# Designing a minibinder against a PemK/MazF family toxin

The target, a type II toxin-antitoxin system toxin from Bacteroidota: MALYQQGDIVAVLFPFTDISQSKKRPAIVISNDLVNQTGDYLLIQITSQVKTDHLSIAIDQSDFIGSPLPLRSFVRIHKIFLLNESLISNRVTSLKPVFLTSLTTQLQKLIS

The 75-residue starting binder: QEVDLDNMSIDEFVNFMANWLAADAEEEEEEEEEGGFLSKKLLKQKIKDLEEYAKKRGWSKKQFAKLLREALGLQ

Predicted structure:
């Protein structure tokens, strides 16, 4: 029913404060079907940049169901956002459910 | 409905990766990172990783490098 499911890595059109520019970037669908069935998605940012602020979780090559992203990739665990499906261009690959369980457990610690 | 990573054409892949690298670079500037020289060095390593991926896909090394340089605005 929903276009995307929890664990999908999708390409998103994420507008900046300057609306004249938007760029595609990968993000992980972290919401479940309760949210996804509405056509809205809770997403979390993926970066290829190494950060030292302890807010990154590395994605290992073995964490992907499909083909791994071709760059070393990190989840930015504080960069959660809501987007409608109209701003998601496509699925790129997906992550194993066990990774999503670990990720969501860590996200809970940020607001508990 | 859309093309997964392994089903992307060379043009689709280059566009996706160039956009992602540009988005990461802009975010780094907004976070006021001072690693300009180091960022350029890391970009060259990422380009090398993408060239390895292109080799696995059987894409022409010359064609891939040309398209990627153009998409990134590099010479």

The site combines a hydrophobic surface (target P26, L69, P70, L71, V92), a polar stretch (T47, S48, Q49) and positive charges (K23, R25, K51, K79). The binder meets it with its opening loop and first two helices.

All structures and binding changes here are computed, not measured. Each mutant is compared with the baseline, the best design so far.

## Mutant 1

Q: Q1 has no steady contact, and A22 rests on target K23. How do Q1F and A22L rate?

A: Neutral, by prediction. F1 only grazes target Y4 and S89, while L22 loses K23, suggesting that contact matters little. The baseline stays.

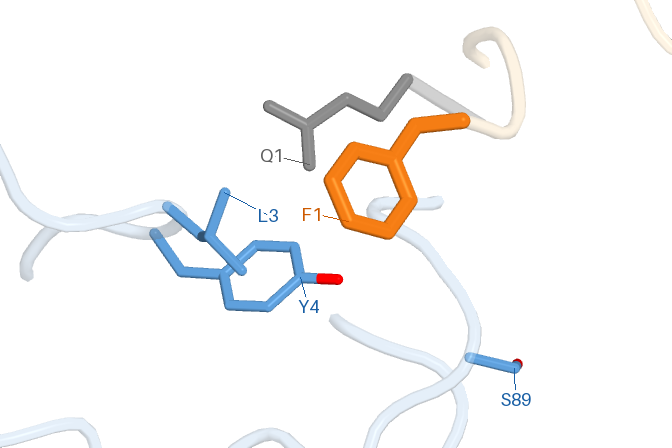
Q1F with target Y4 and S89; close-ups show old side chains gray, new ones orange and target residues blue. Each close-up shows one of several predicted models, with close polar atoms joined by dashes; the text counts only contacts that most of the models share.

## Mutant 2

Q: E2 grazes target R91, E27 pairs with R25 and K79, K46 hydrogen-bonds to S48 and Q49, and L50 packs against P70 and L71. Do E2F, E27L, K46R and L50M loosen binding?

A: Yes, greatly, in the prediction. M50 keeps both partners and R46 still bonds to S48, but uncharged L27 forfeits both salt bridges, a plausible cause.

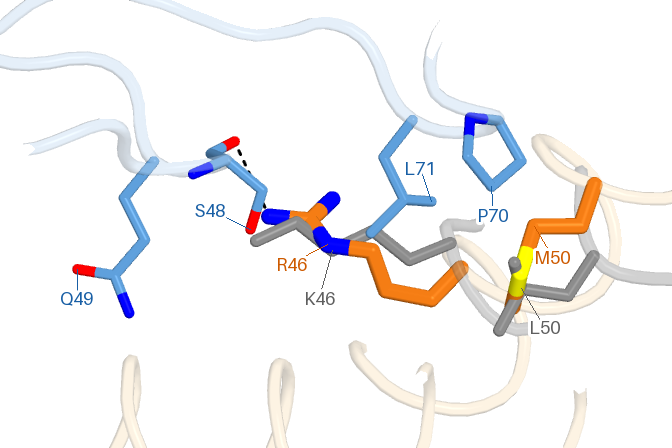
K46R and L50M with target S48, Q49, P70 and L71.

## Mutant 3

Q: D6 hydrogen-bonds to target S67 and E28 to Q49; D49 grazes P70 and L71, which L50 covers. Do D6S, E28H, D49V and L50F enhance binding?

A: No, predicted binding is greatly diminished. H28 keeps its bond and V49 packs against target L71, but S6 loses its bond and F50 loses P70. Either loss could contribute.

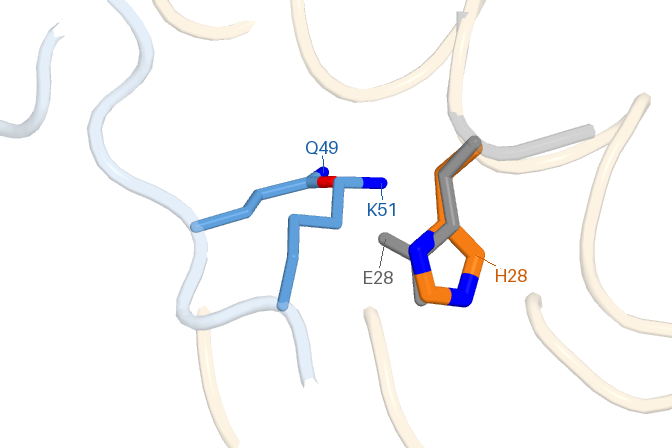
E28H with target Q49 and K51.

## Mutant 4

Q: L21 skims target S48 and L71, and E26 pairs with K23. What should we expect from L21F and E26F?

A: Expect much weaker binding. F21 packs against target L71, but F26 finds no steady partner. The added packing apparently cannot replace the salt bridge, though the swaps are not separated.

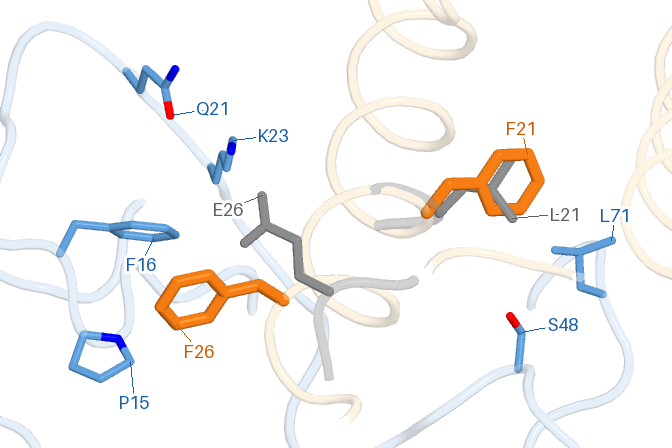
E26F and L21F with target K23, S48 and L71.

## Mutant 5

Q: Binder F16 lies against target A11, P26 and V92, and N19 against K24. D24 hydrogen-bonds to T47 and S48, while D49 grazes P70 and L71. Do F16W, N19Q, D24E and D49E cost affinity?

A: No, predicted affinity rises, and this becomes the baseline. W16 and Q19 hydrogen-bond to the backbone of target K24, and E49 to that of R72. E24 keeps its bonds and reaches R25. Longer side chains probably bring more polar partners within range, but no single swap can take the credit.

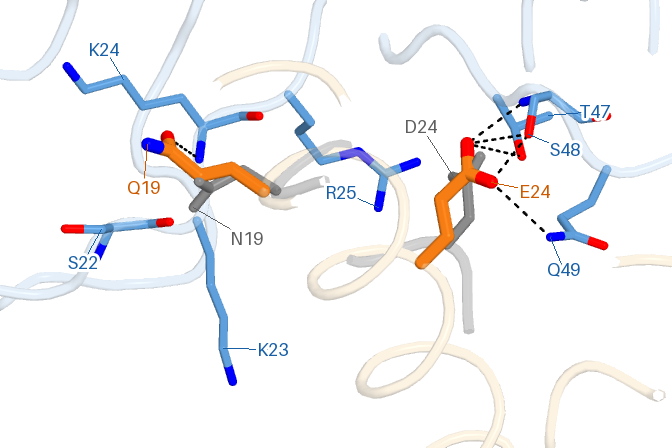
D24E and N19Q with target K24, R25, T47 and S48.

## Mutant 6

Q: D4 forms a salt bridge with target R91, and Q63 has no steady contact. How do D4P and Q63E rate?

A: Beneficial, by prediction, so both join the baseline. P4 packs against target R91 and V92, and binder V3 gains T93. Proline may stiffen the loop, while E63, still without a partner, might complement the site's positive charge from afar.

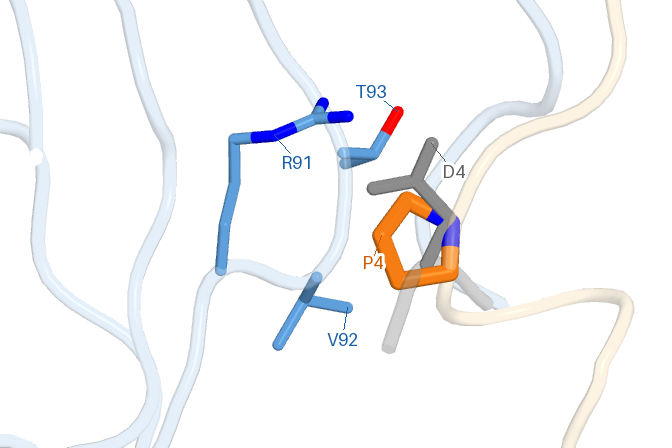
D4P with target R91, V92 and T93.

## Mutant 7

Q: E24 now hydrogen-bonds to target T47, S48 and Q49, and L38 brushes Q49. Do E24G and L38I loosen binding?

A: Yes, the modelled grip weakens. I38 makes no steady contact, G24 loses the whole network, and binder E27 trades target R25 and K79 for T47 and K51. Glycine has no side chain to accept those bonds and may also destabilize the helix.

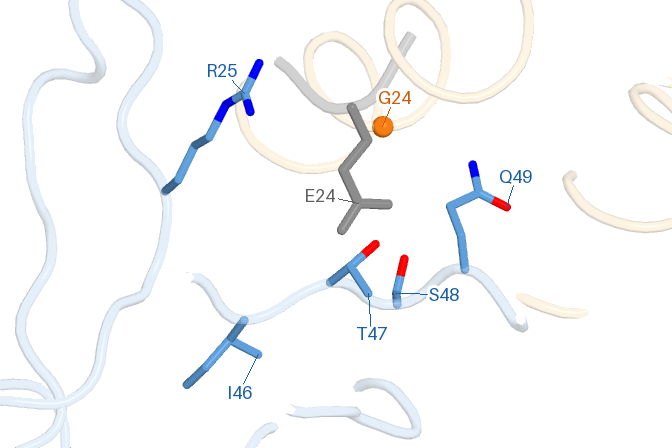
E24G with target T47, S48 and Q49.

## Mutant 8

Q: Q1 skims target I65 to S67, A22 rests on K23, E24 bonds to T47 through Q49, and E28 grazes Q49 and K51. Do Q1N, A22E, E24K and E28S enhance binding?

A: No, predicted binding falls sharply. N1 and S28 lack partners, E22 still touches target K23, and K24 merely leans on Q49. Lysine cannot accept glutamate's hydrogen bonds and probably sits poorly near target R25.

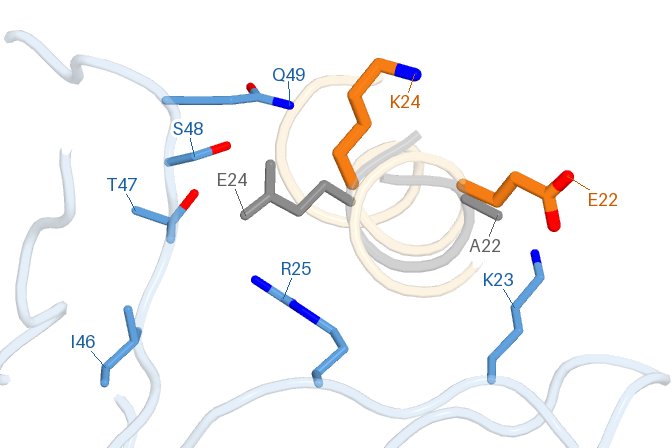
E24K and A22E with target K23, R25 and Q49.

## Mutant 9

Q: E2 has no steady partner, and V3 packs against target S67 and T93. What should we expect from E2D and V3L?

A: Expect roughly unchanged binding, so the baseline stays. D2 pairs with target R91, and L3 meets N90 and bonds backbone to backbone with R91. Binder P4 loses its packing, so the loop seems to exchange one workable arrangement for another.

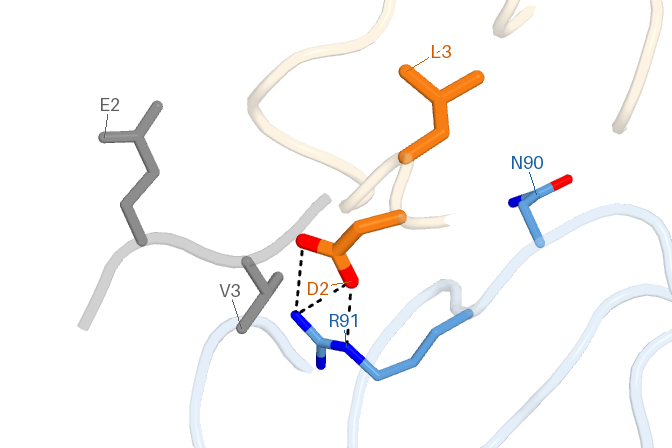
V3L and E2D with target N90 and R91, the old binder overlaid on the new pose.

## Mutant 10

Q: I10 has no steady contact, Q19 bonds to the backbone of target K24, E24 bonds to T47 through Q49, and E26 pairs with K23. Do I10F, Q19R, E24D and E26D cost affinity?

A: Yes, predicted affinity is lost. F10 gains no partner, and D26 keeps its salt bridge. R19 puts positive charge beside target K24, and the shorter D24 no longer bonds to Q49; either may hurt.

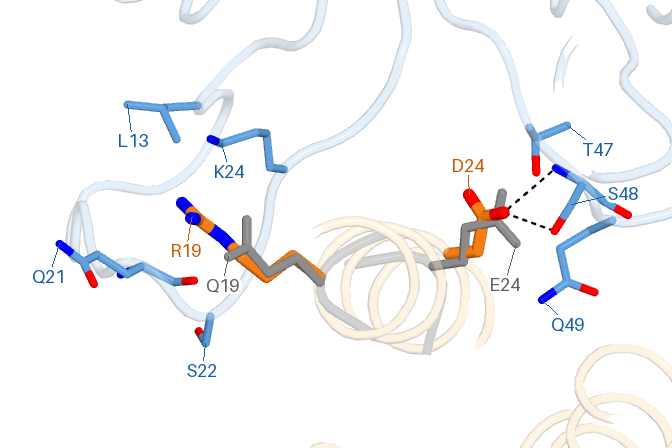
E24D and Q19R with target Q21, K24, T47, S48 and Q49.

## Mutant 11

Q: A22 rests on target K23, L38 and L42 brush Q49, and K46 bonds to S48 and packs against L71. How do A22Q, L38S, L42T and K46S rate?

A: Neutral, by prediction, and none is kept. Q22 retains target K23, while S38, T42 and S46 make little contact. Binder K46 looks dispensable, perhaps because binder L21 picks up target L71 and binder S39 bonds to Q49.

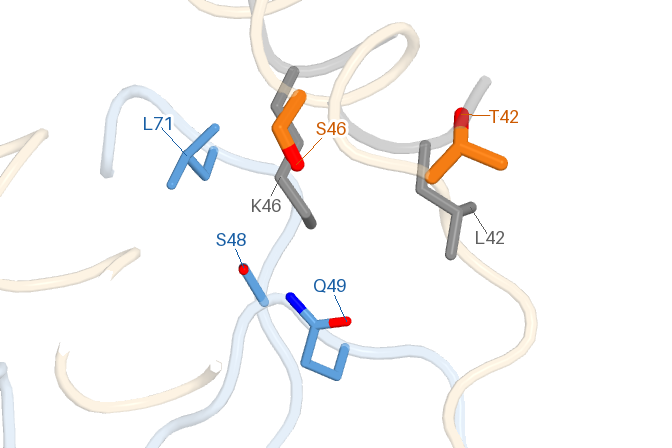
K46S and L42T with target S48, Q49 and L71.

## Mutant 12

Q: E24 and K46 both hydrogen-bond to target S48. Do E24L and K46N loosen binding?

A: Yes, far weaker binding is predicted. L24 touches target T47 and bonds to Q49 only through its backbone, N46 keeps just L71, and binder E27 loses Q45 and K79. Since losing K46 was tolerated earlier, the nonpolar L24 is the likelier cause.

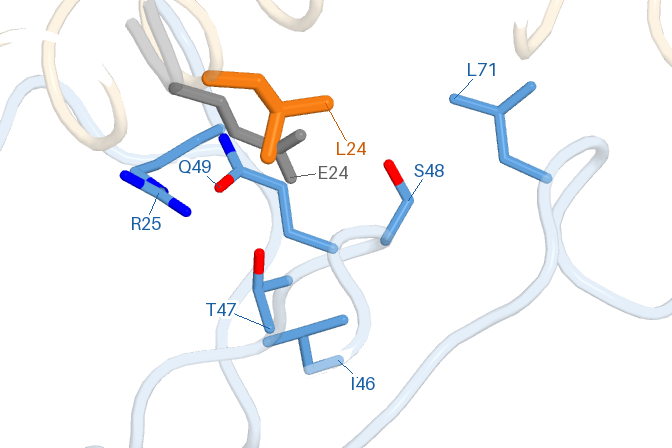
E24L with target T47, S48 and Q49.

## Mutant 13

Q: E27 pairs with target R25 and K79 and bonds to Q45, while E33 pairs with K51. Do E27P and E33Q enhance binding?

A: No, predicted binding is diminished. Neither new residue holds a steady contact. Removing both charges probably weakens attraction to the site, and proline may also distort the helix.

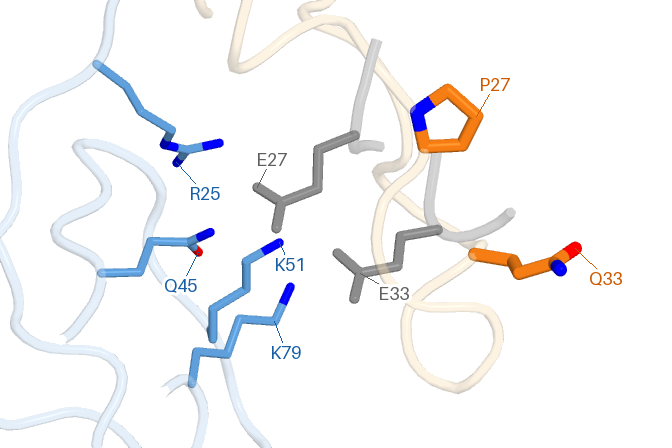
E27P and E33Q with target R25, Q45, K51 and K79.

## Mutant 14

Q: V3 packs against target S67 and T93, and E28 grazes Q49 and K51. What should we expect from V3L and E28I?

A: Expect about the same binding; the baseline stays. L3 again moves to target N90 and R91 at the expense of binder P4's packing. I28 has no partner, suggesting E28 contributes little.

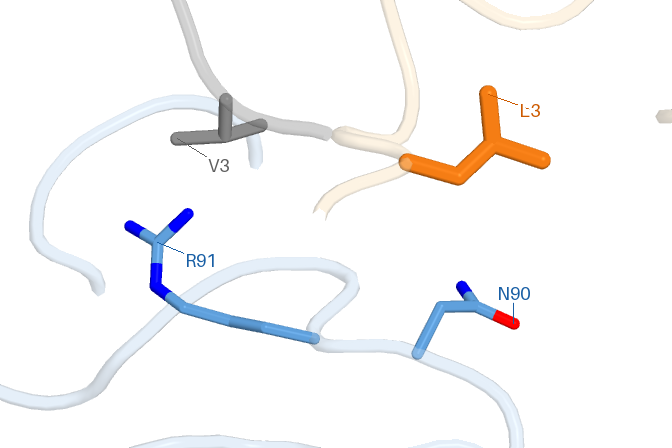
V3L with target N90 and R91, the old binder overlaid on the new pose.

## Mutant 15

Q: V3 touches target S67 and T93, E28 grazes Q49 and K51, K46 bonds to S48, and L50 covers P70 and L71. Do V3L, E28K, K46T and L50W cost affinity?

A: Yes, predicted affinity drops steeply, with no reliable pose from which to read contacts. V3L was tolerated before, so crowding by W50 or repulsion between K28 and target K51 is more plausible.

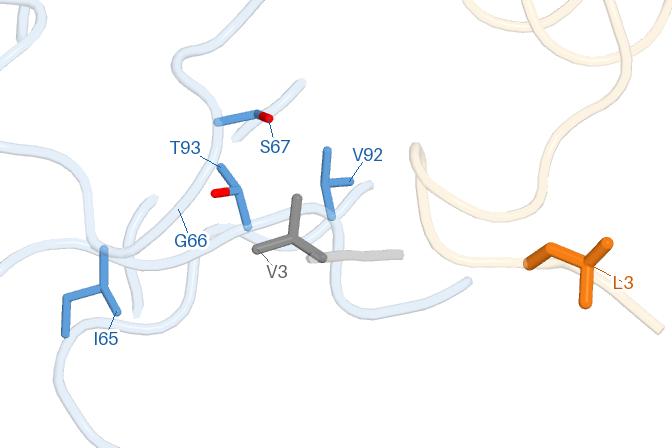
V3L with target S67 and T93, the mutant overlaid on the baseline's pose.

## Mutant 16

Q: A23 touches target F16 and R25, E24 bonds to T47 through Q49, E31 pairs with K79, and E49 bonds to the backbone of R72. How do A23S, E24F, E31K and E49N rate?

A: Very harmful, by prediction. S23 still touches target R25, but F24 only packs against Q49, K31 loses its partner and N49 loses R72. Removing three acids and adding a lysine probably suits this positive site badly.

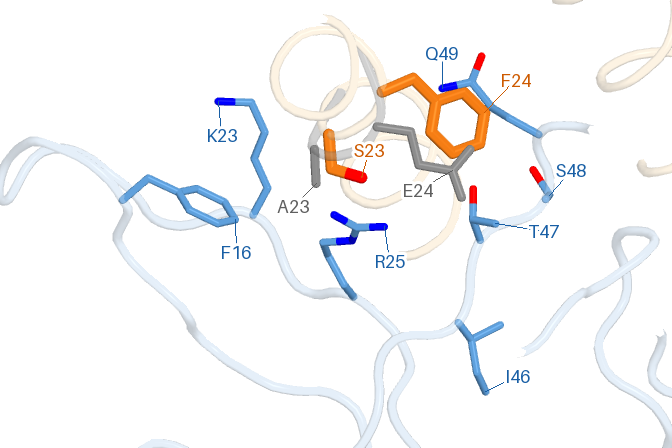
E24F and A23S with target R25, T47, S48 and Q49.

## Mutant 17

Q: M17 packs against target P70, and L38 brushes Q49. Do M17R and L38Y loosen binding?

A: Yes, predicted binding is far weaker, and the pose is too uncertain to assign contacts. Arginine may bury a charge against the hydrophobic surface, though Y38 cannot be ruled out.

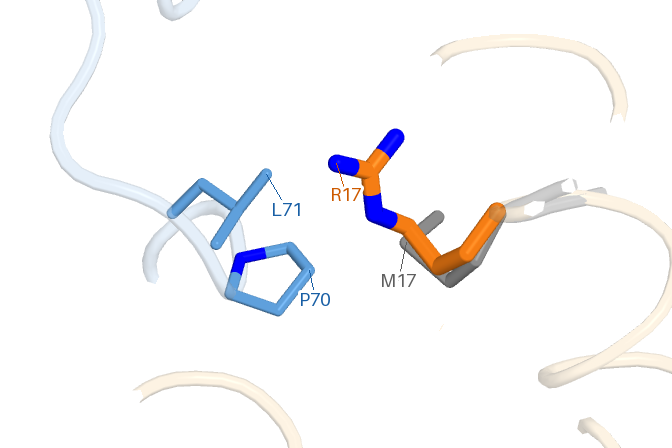
M17R with target P70 and L71.

## What the target wants

The best design is mutant 6, carrying D4P, F16W, N19Q, D24E, D49E and Q63E: QEVPLDNMSIDEFVNWMAQWLAAEAEEEEEEEEEGGFLSKKLLKQKIKELEEYAKKRGWSKKEFAKLLREALGLQ

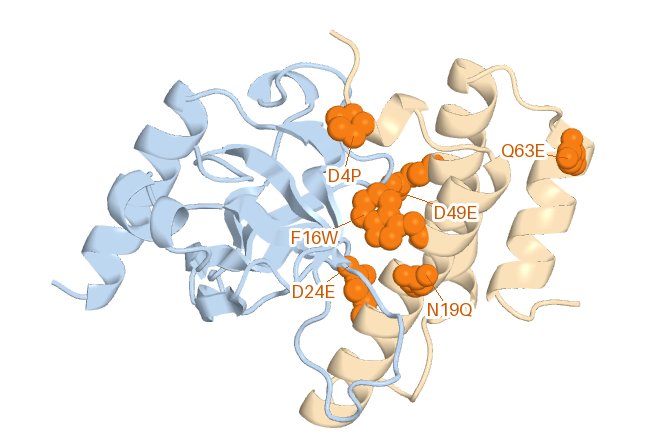
The final complex, with the target pale blue, the binder pale orange and changed side chains as orange spheres.

The predictions favor a hydrophobic center: binder W16 and W20 around target P26, and F13, M17, L50 and Y53 along target P70. Every mutant replacing M17 or L50 fares far worse, though always with other swaps present.

Beside this, they favor acids: binder E24 for target T47 through Q49, E26 for K23, E27 for R25 and K79, and E31 for K79. Binder Q19 and E49 add bonds to the target backbone, while P4 and L5 hold target V92.

Binder positions 3, 22, 28 and 46 tolerate some change. The predictions argue against replacing E24, removing the neighboring acids, or bringing positive charge near the target's lysines and arginines.